Designing a minibinder against pyridoxamine 5'-phosphate oxidase

The target is pyridoxamine 5'-phosphate oxidase: MAFTDELIAFLDQKMIARLATIDDAGYPHVVPLWYLRDGDDLVIMSDRETRKVHNARARAKGAIQIGGDPGAGQSGYLFQGDLVVEDDPDHFWTAAITRRYETKARADQLLEEWKDDDTVIIRLKVRKTVRVY

The starting binder has 75 residues: MFSEEELNKIYDKHVEIAVPKLIEEMKEEGIEISEKRARRLFKRLSFEGKAQYPRFKGNPEAYVDWLVEVVGNDI

Predicted structure:
Amino acid sequence: MAFTDELIAFLDQKMIARLATIDDAGYPHVVPLWYLRDGDDLVIMSDRETRKVHNARARAKGAIQIGGDPGAGQSGYLFQGDLVVEDDPDHFWTAAITRRYETKARADQLLEEWKDDDTVIIRLKVRKTVRVY
Amino acid sequence: MFSEEELNKIYDKHVEIAVPKLIEEMKEEGIEISEKRARRLFKRLSFEGKAQYPRFKGNPEAYVDWLVEVVGNDI
């Protein structure tokens, strides 16, 4: 199902995403990170050599929660779906996400520092959206 | 109250302390990481790290320990 206009407006704000993946022992592993919406998908950047990337490759079921803290003045949402690890050619997504969360000058500095690093994206192909607050 | 520029300076200062601590802790677990990679991981946490900084006011050691724990959890 496509995201509603209300949900798109929510997702196009600057917030923390909390990504849940399933570890080798079958437990959830949760990390806070930057995200960006890509149509009806959520995209995350990561170093290739991290636990979240290992988990996403080994077990595709995952979730992202955004918002929902008391006092935030708006709802939070849980997004469940399938994780896909993709290369990030020319660091297209890495740049887009970093520029979302940092000032122009700081993002330009960081992206130059990171230009030769092995960064991948984790894409959540959303199957279910739950209003959690 | 901190401006975003002030928070960035504070965060970067604490990252420079956190980097060698993370490297040492990971080495004790048999994992080698470079300073460049460690710094990158902390910089990618910066939005959350800056948001949480006020909770640690008056205890910079606790703040650095928390940063190292969060990043180390994903290595």
């Amino acid at each position: 199902m496509a995201f509603t206009d209300e949900l798109i407006a929510f997702l196009d704000q600057k917030m923390i995403a909390r990504l849940a993946t399933i570890d080798d022992a079958g437990y959830p592993h949760v990390v806070p990170l930057w995200y960006l919406r890509d149509g009806d998908d959520l995209v995350i950047m990561s170093d290739r050599e991290t636990r979240k990337v290992h988990n996403a490759r080994a077990r595709a079921k995952g979730a992202i929660q955004i918002g929902g803290d008391p006092g935030a003045g708006q709802s939070g949402y849980l997004f469940q779906g399938d994780l896909v690890v993709e290369d990030d050619p020319d660091h297209f997504w890495t740049a887009a996400i970093t520029r979302r969360y940092e000032t122009k000058a700081r993002a330009d500095q960081l992206l130059e520092e990171w230009k030769d690093d092995d960064t991948v994206i984790i894409r959540l192909k959303v199957r279910k959206t739950v209003r959690v607050y | 109250m901190f401006s975003e520029e002030e928070l960035n300076k504070i965060y970067d200062k604490h990252v420079e302390i956190a980097v060698p601590k993370l490297i040492e802790e990971m080495k004790e677990e048999g994992i080698e990481i470079s300073e460049k990679r460690a710094r990158r991981l902390f910089k990618r946490l910066s939005f959350e790290g800056k948001a949480q900084y006020p909770r640690f006011k008056g205890n910079p050691e606790a703040y650095v320990d928390w940063l190292v724990e969060v990043v180390g959890n994903d290595i």

The binder's second helix lies across a chemically mixed site on the target, running from acidic D47 and D117, past W114, to a patch around I16 and Y101, with basic R18 nearby. Its third helix meets target residues 29–32 and 50–52, and its first reaches target R106. All structures and outcomes here are computed predictions, and none comes from an assay. Each mutant is made from the running best, initially the starting binder, and compared with it.

1. E48D shortens a glutamate on binder helix 2 that rests against target I16 and P32 and forms a salt bridge with R18. The mutation is predicted to be tolerated, with no gain, and is not kept. Aspartate retains only the I16 contact, while binder N73 gains hydrogen bonds to target H29 and the V30 backbone. A negative charge near R18 may suffice without a direct bridge.

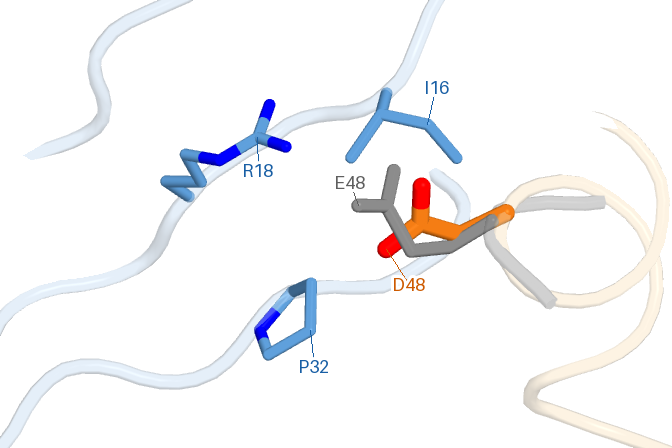
E48D is shown with the old side chain in gray, the new one in orange, and target I16, R18 and P32 in blue. Dashes in these pictures mark polar contacts in a single prediction; the text goes by what most predictions agree on, which may be fewer bonds.

2. E48N replaces the same glutamate, the partner of target R18, with a neutral amide. The modelled interface deteriorates, so E48 stays. Like aspartate, asparagine touches only target I16, and new hydrogen bonds elsewhere do not compensate. Since these replacements are nearly the same size, charge is the likely difference.

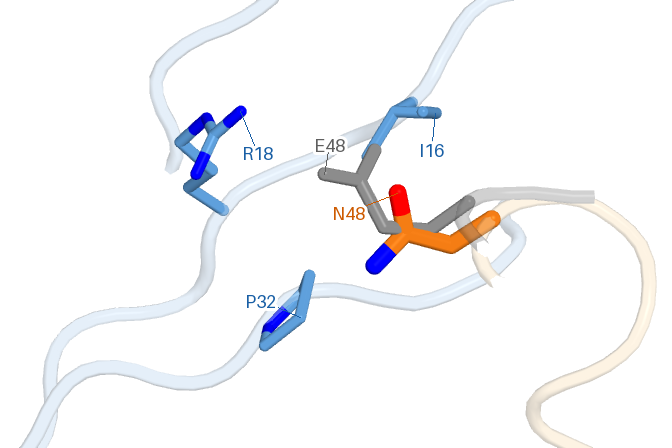
E48N is shown beside target I16, R18 and P32.

3. D74V changes a helix 3 aspartate that lies against target V31, T50 and K52, hydrogen-bonds to the R51 and K52 backbone, and pairs with the charge of K52. This mutant underperforms in silico and is dropped. Valine preserves the V31 contact and the main-chain bond to R51. The cost probably comes from losing the polar interactions with K52, which a hydrocarbon side chain cannot make.

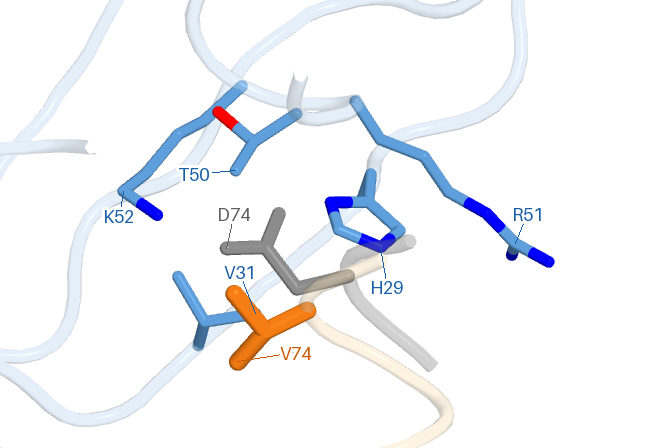
D74V appears among target H29, V31, T50, R51 and K52.

4. R40Q substitutes a helix 2 arginine that bridges target D47 and D117 and leans on W114. The change is predicted to be damaging, and R40 remains. Glutamine hydrogen-bonds to D117 but reaches neither D47 nor W114, suggesting that this acidic spot prefers a long, positive side chain.

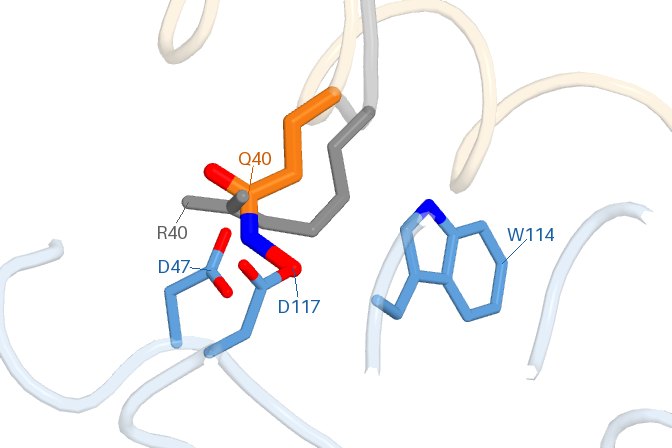
R40Q is drawn with target D47, W114 and D117.

5. R37E reverses the charge of a helix 2 arginine that pairs with target D47, touches E49 and hydrogen-bonds to its backbone. The modelled interface worsens, leaving the running best unchanged. The glutamate finds no lasting partner, plausibly because those acidic target residues repel it.

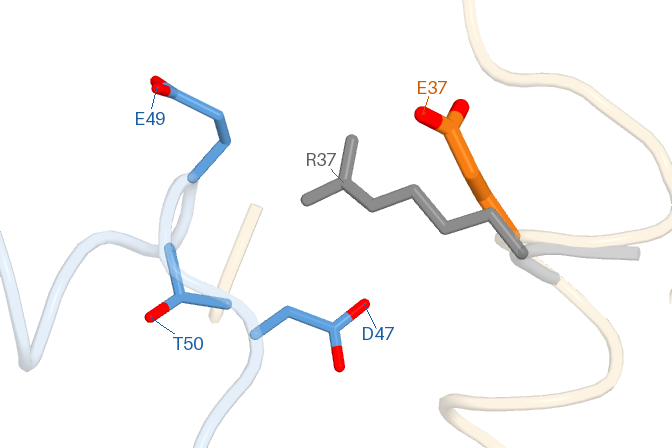
R37E is shown near target D47, E49 and T50.

6. F47M exchanges the helix 2 phenylalanine nestled against target K14, M15, I16, W34 and Y101. The mutant outperforms the starting binder in silico and becomes the running best. Methionine keeps these neighbors except W34. Binder K43 now meets target W34, W114 and E102, while helix 1 lets go of target R106 and binder R44 loses its hydrogen bond to target T119. A flexible hydrophobic side chain may let helix 2 settle more comfortably than a rigid ring does.

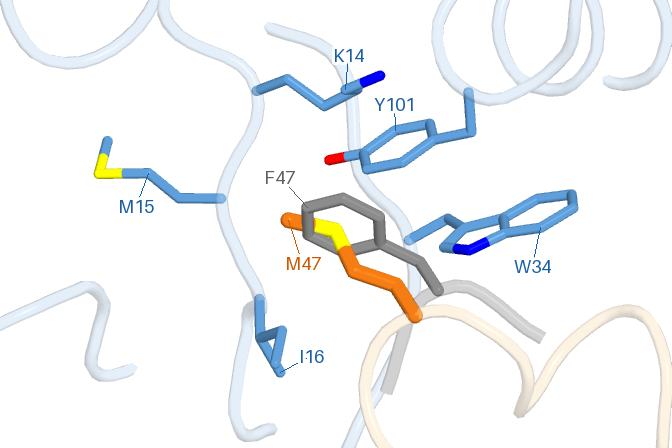
F47M appears with target K14, M15, I16, W34 and Y101.

7. R44H alters a helix 2 arginine that lies along target M45 and W114 and forms a salt bridge with D47. The modelled interface deteriorates sharply, and the mutation is discarded. Histidine touches target M45 and S46 but loses W114 and D47. It is probably too short, and too seldom charged, to stand in for arginine.

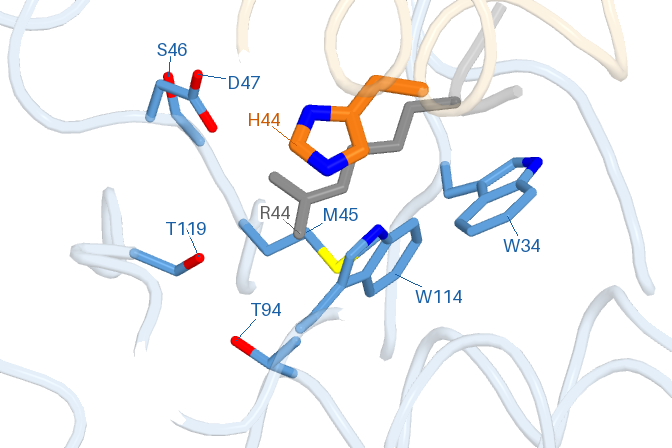
R44H is shown amid target residues including M45, S46, D47 and W114.

8. S46G removes a helix 2 serine side chain that only grazes target W34 and E102 in the running best. The mutant underperforms in silico, so the serine stays. Glycine still brushes W34, but binder K43 loses its contacts with target W34, E102 and W114. The effect may be indirect, since glycine tends to loosen a helix.

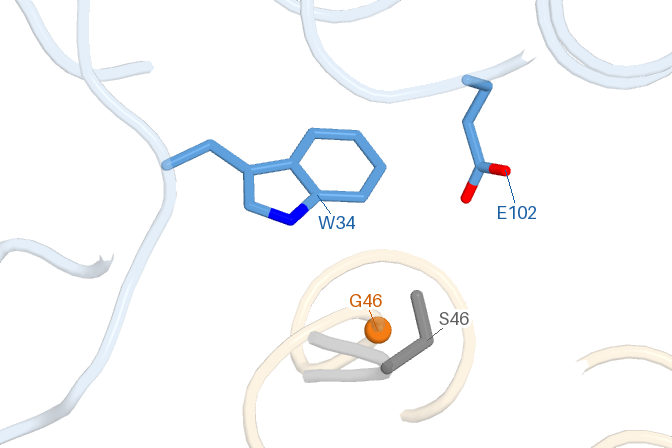
Binder S46G is drawn beside target W34 and E102.

9. E48F puts an aromatic ring in place of the glutamate contacting target I16, P32 and R18. This is predicted to be damaging and is not adopted. Phenylalanine covers I16 and P32 but cannot form the salt bridge, and binder K36 and K43 also lose contacts. Hydrophobic contact apparently does not make up for the missing charge.

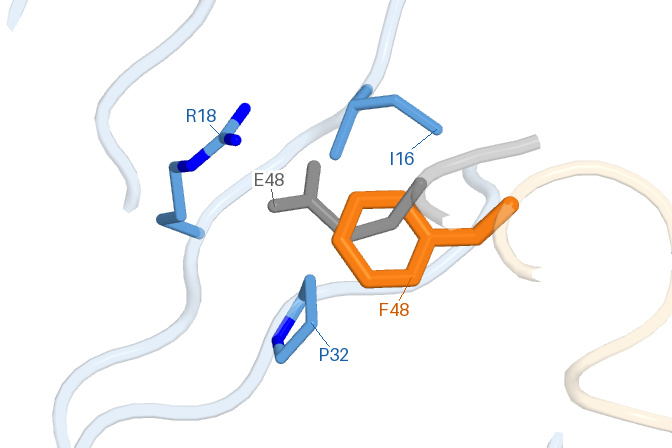
E48F is shown with target I16, R18 and P32.

10. K43Y replaces a helix 2 lysine that touches target W34, L110 and W114 and pairs with E102, while sitting near the positive charge of R106. The modelled interface deteriorates, and the running best stands. Tyrosine contacts only L110, perhaps because its bulky ring cannot fit where the flexible lysine does.

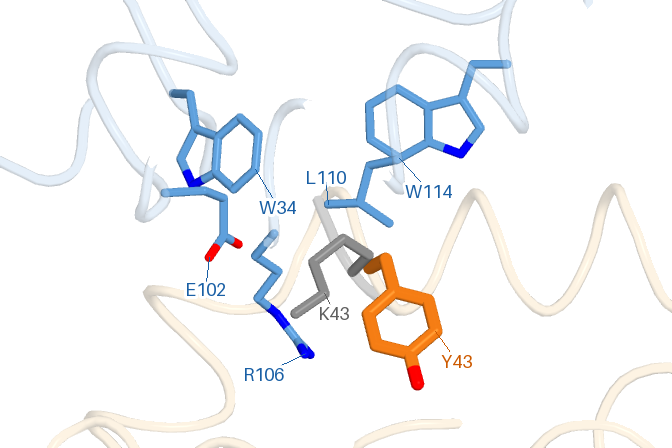
K43Y appears among target W34, E102, R106, L110 and W114.

11. K43A cuts that same lysine, lying by target E102 and R106, back to a methyl group. The mutation is predicted to be advantageous and joins F47M in the running best. Alanine only skims the lysine's former neighbors, so new contacts do not explain the gain. It may relieve repulsion from R106 and support the helix without introducing tyrosine's bulk.

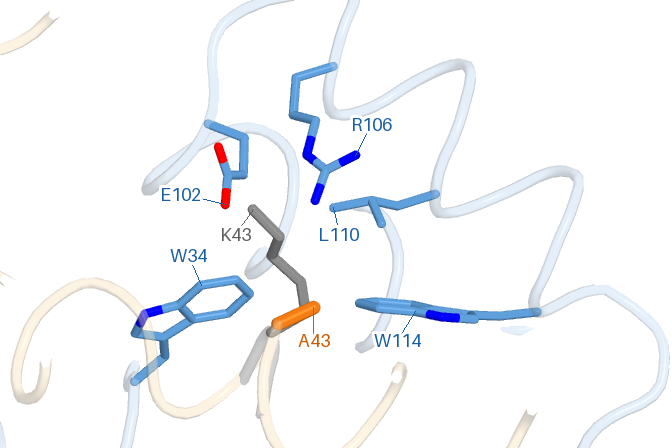
K43A appears among target W34, E102, R106, L110 and W114.

12. E48F, now alongside A43, again replaces the glutamate touching target I16, P32 and R18. The mutant underperforms by a wide margin in silico and is set aside. The ring keeps I16 and P32 and loses the R18 bridge. Contacts gained elsewhere, including a salt bridge from binder D12 to target R106, do not rescue it, which again suggests that the charge at position 48 matters.

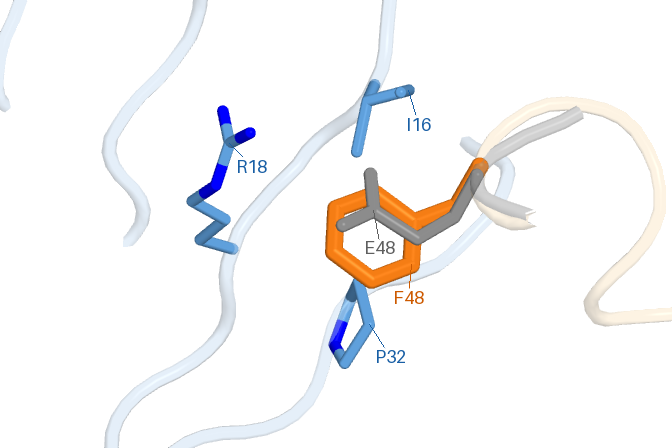
E48F is drawn beside target I16, R18 and P32.

13. R40D puts an acid where arginine bridges target D47 and D117 and contacts W114. The change is predicted to be severely damaging, so R40 is retained. Aspartate touches and hydrogen-bonds to W114 but sits close to target E113 and D117. Repulsion on top of the lost salt bridges would explain a steeper penalty than glutamine incurs.

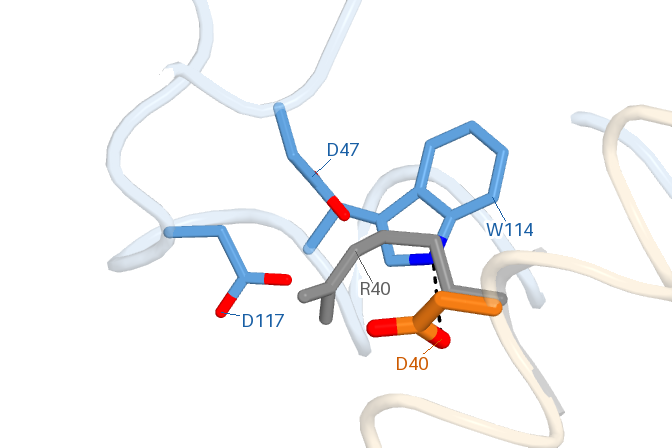
R40D is shown with target D47, W114 and D117.

14. V70T introduces a hydroxyl at a helix 3 valine resting on target P32. The modelled interface holds steady, and valine is kept. Threonine makes the same contact, so the branched shape they share may be enough here.

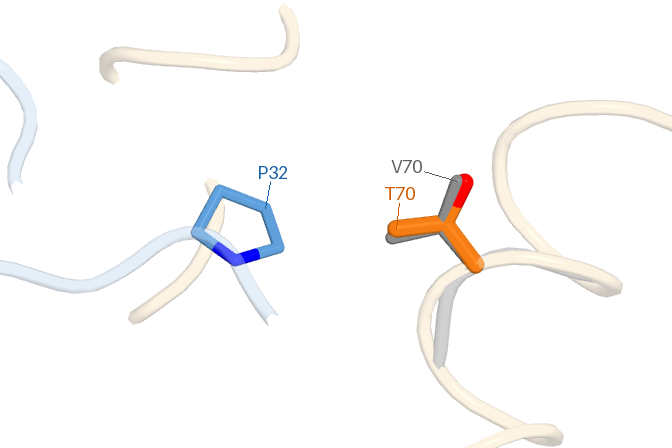
V70T is drawn next to target P32.

15. K9A trims a helix 1 lysine that has no persistent contact with the target. The mutation is predicted to be neutral and is not carried forward. Alanine makes no contact either, as expected for a position outside the interface.

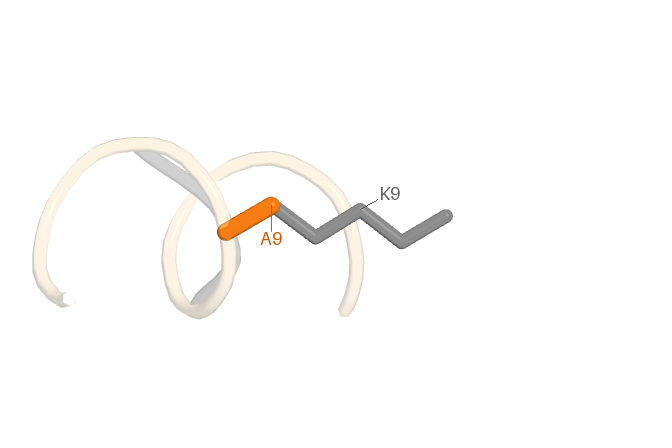
K9A is shown with no target residue close enough to draw.

16. R44H, this time with A43 present, replaces the arginine that contacts target M45, W114 and D47. The modelled interface deteriorates greatly, and R44 stays. Histidine touches target M45, S46 and now W114 too, but still lacks the D47 salt bridge. That missing charge pair, common to both R44H mutants, is the likeliest cause.

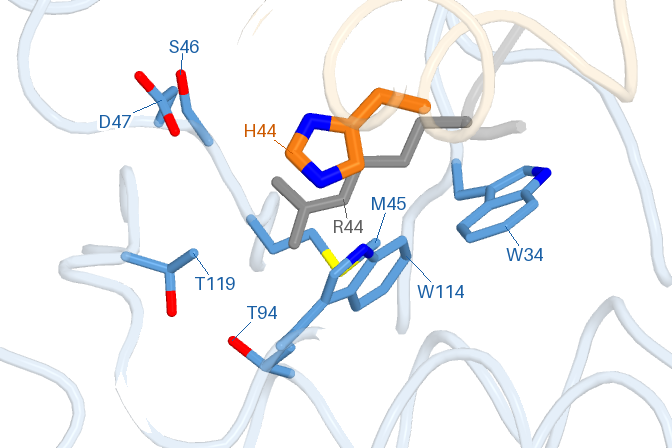
R44H appears with target residues including M45, S46, D47 and W114.

The best design overall carries F47M and K43A. It far outperforms the starting binder in silico, and its interface is predicted with confidence.

Its sequence is: MFSEEELNKIYDKHVEIAVPKLIEEMKEEGIEISEKRARRLFARLSMEGKAQYPRFKGNPEAYVDWLVEVVGNDI

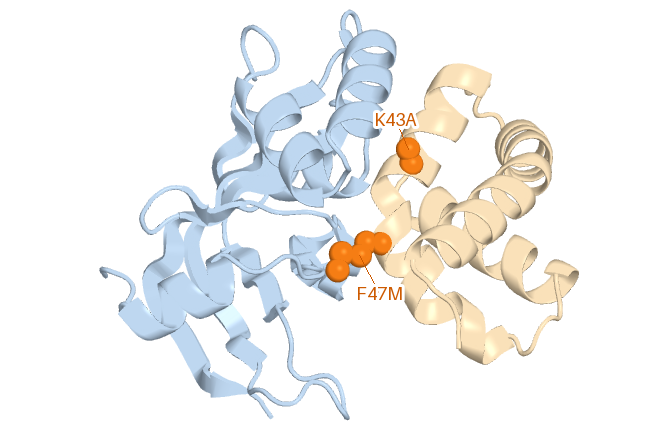
The final complex shows the target in pale blue and the binder in pale orange, with binder A43 and M47 as orange spheres.

The predictions favor a binder whose second helix carries most of the interface. Arginines at binder positions 37, 40 and 44 gather around target D47, and R40 also reaches target D117, as does the untested binder K36. Methionine suits position 47 better than phenylalanine, against target K14, M15, I16 and Y101. Position 43 does best with a small alanine, even though lysine makes more contacts. Acidic side chains are favored at binder 48, near target R18, and at binder 74, beside target K52, while position 70 accepts valine or threonine against target P32.

The predictions argue against neutralizing or reversing the arginines' charge, removing the acids at 48 and 74, placing a bulky ring at 43, or putting glycine into the binder's helix at 46.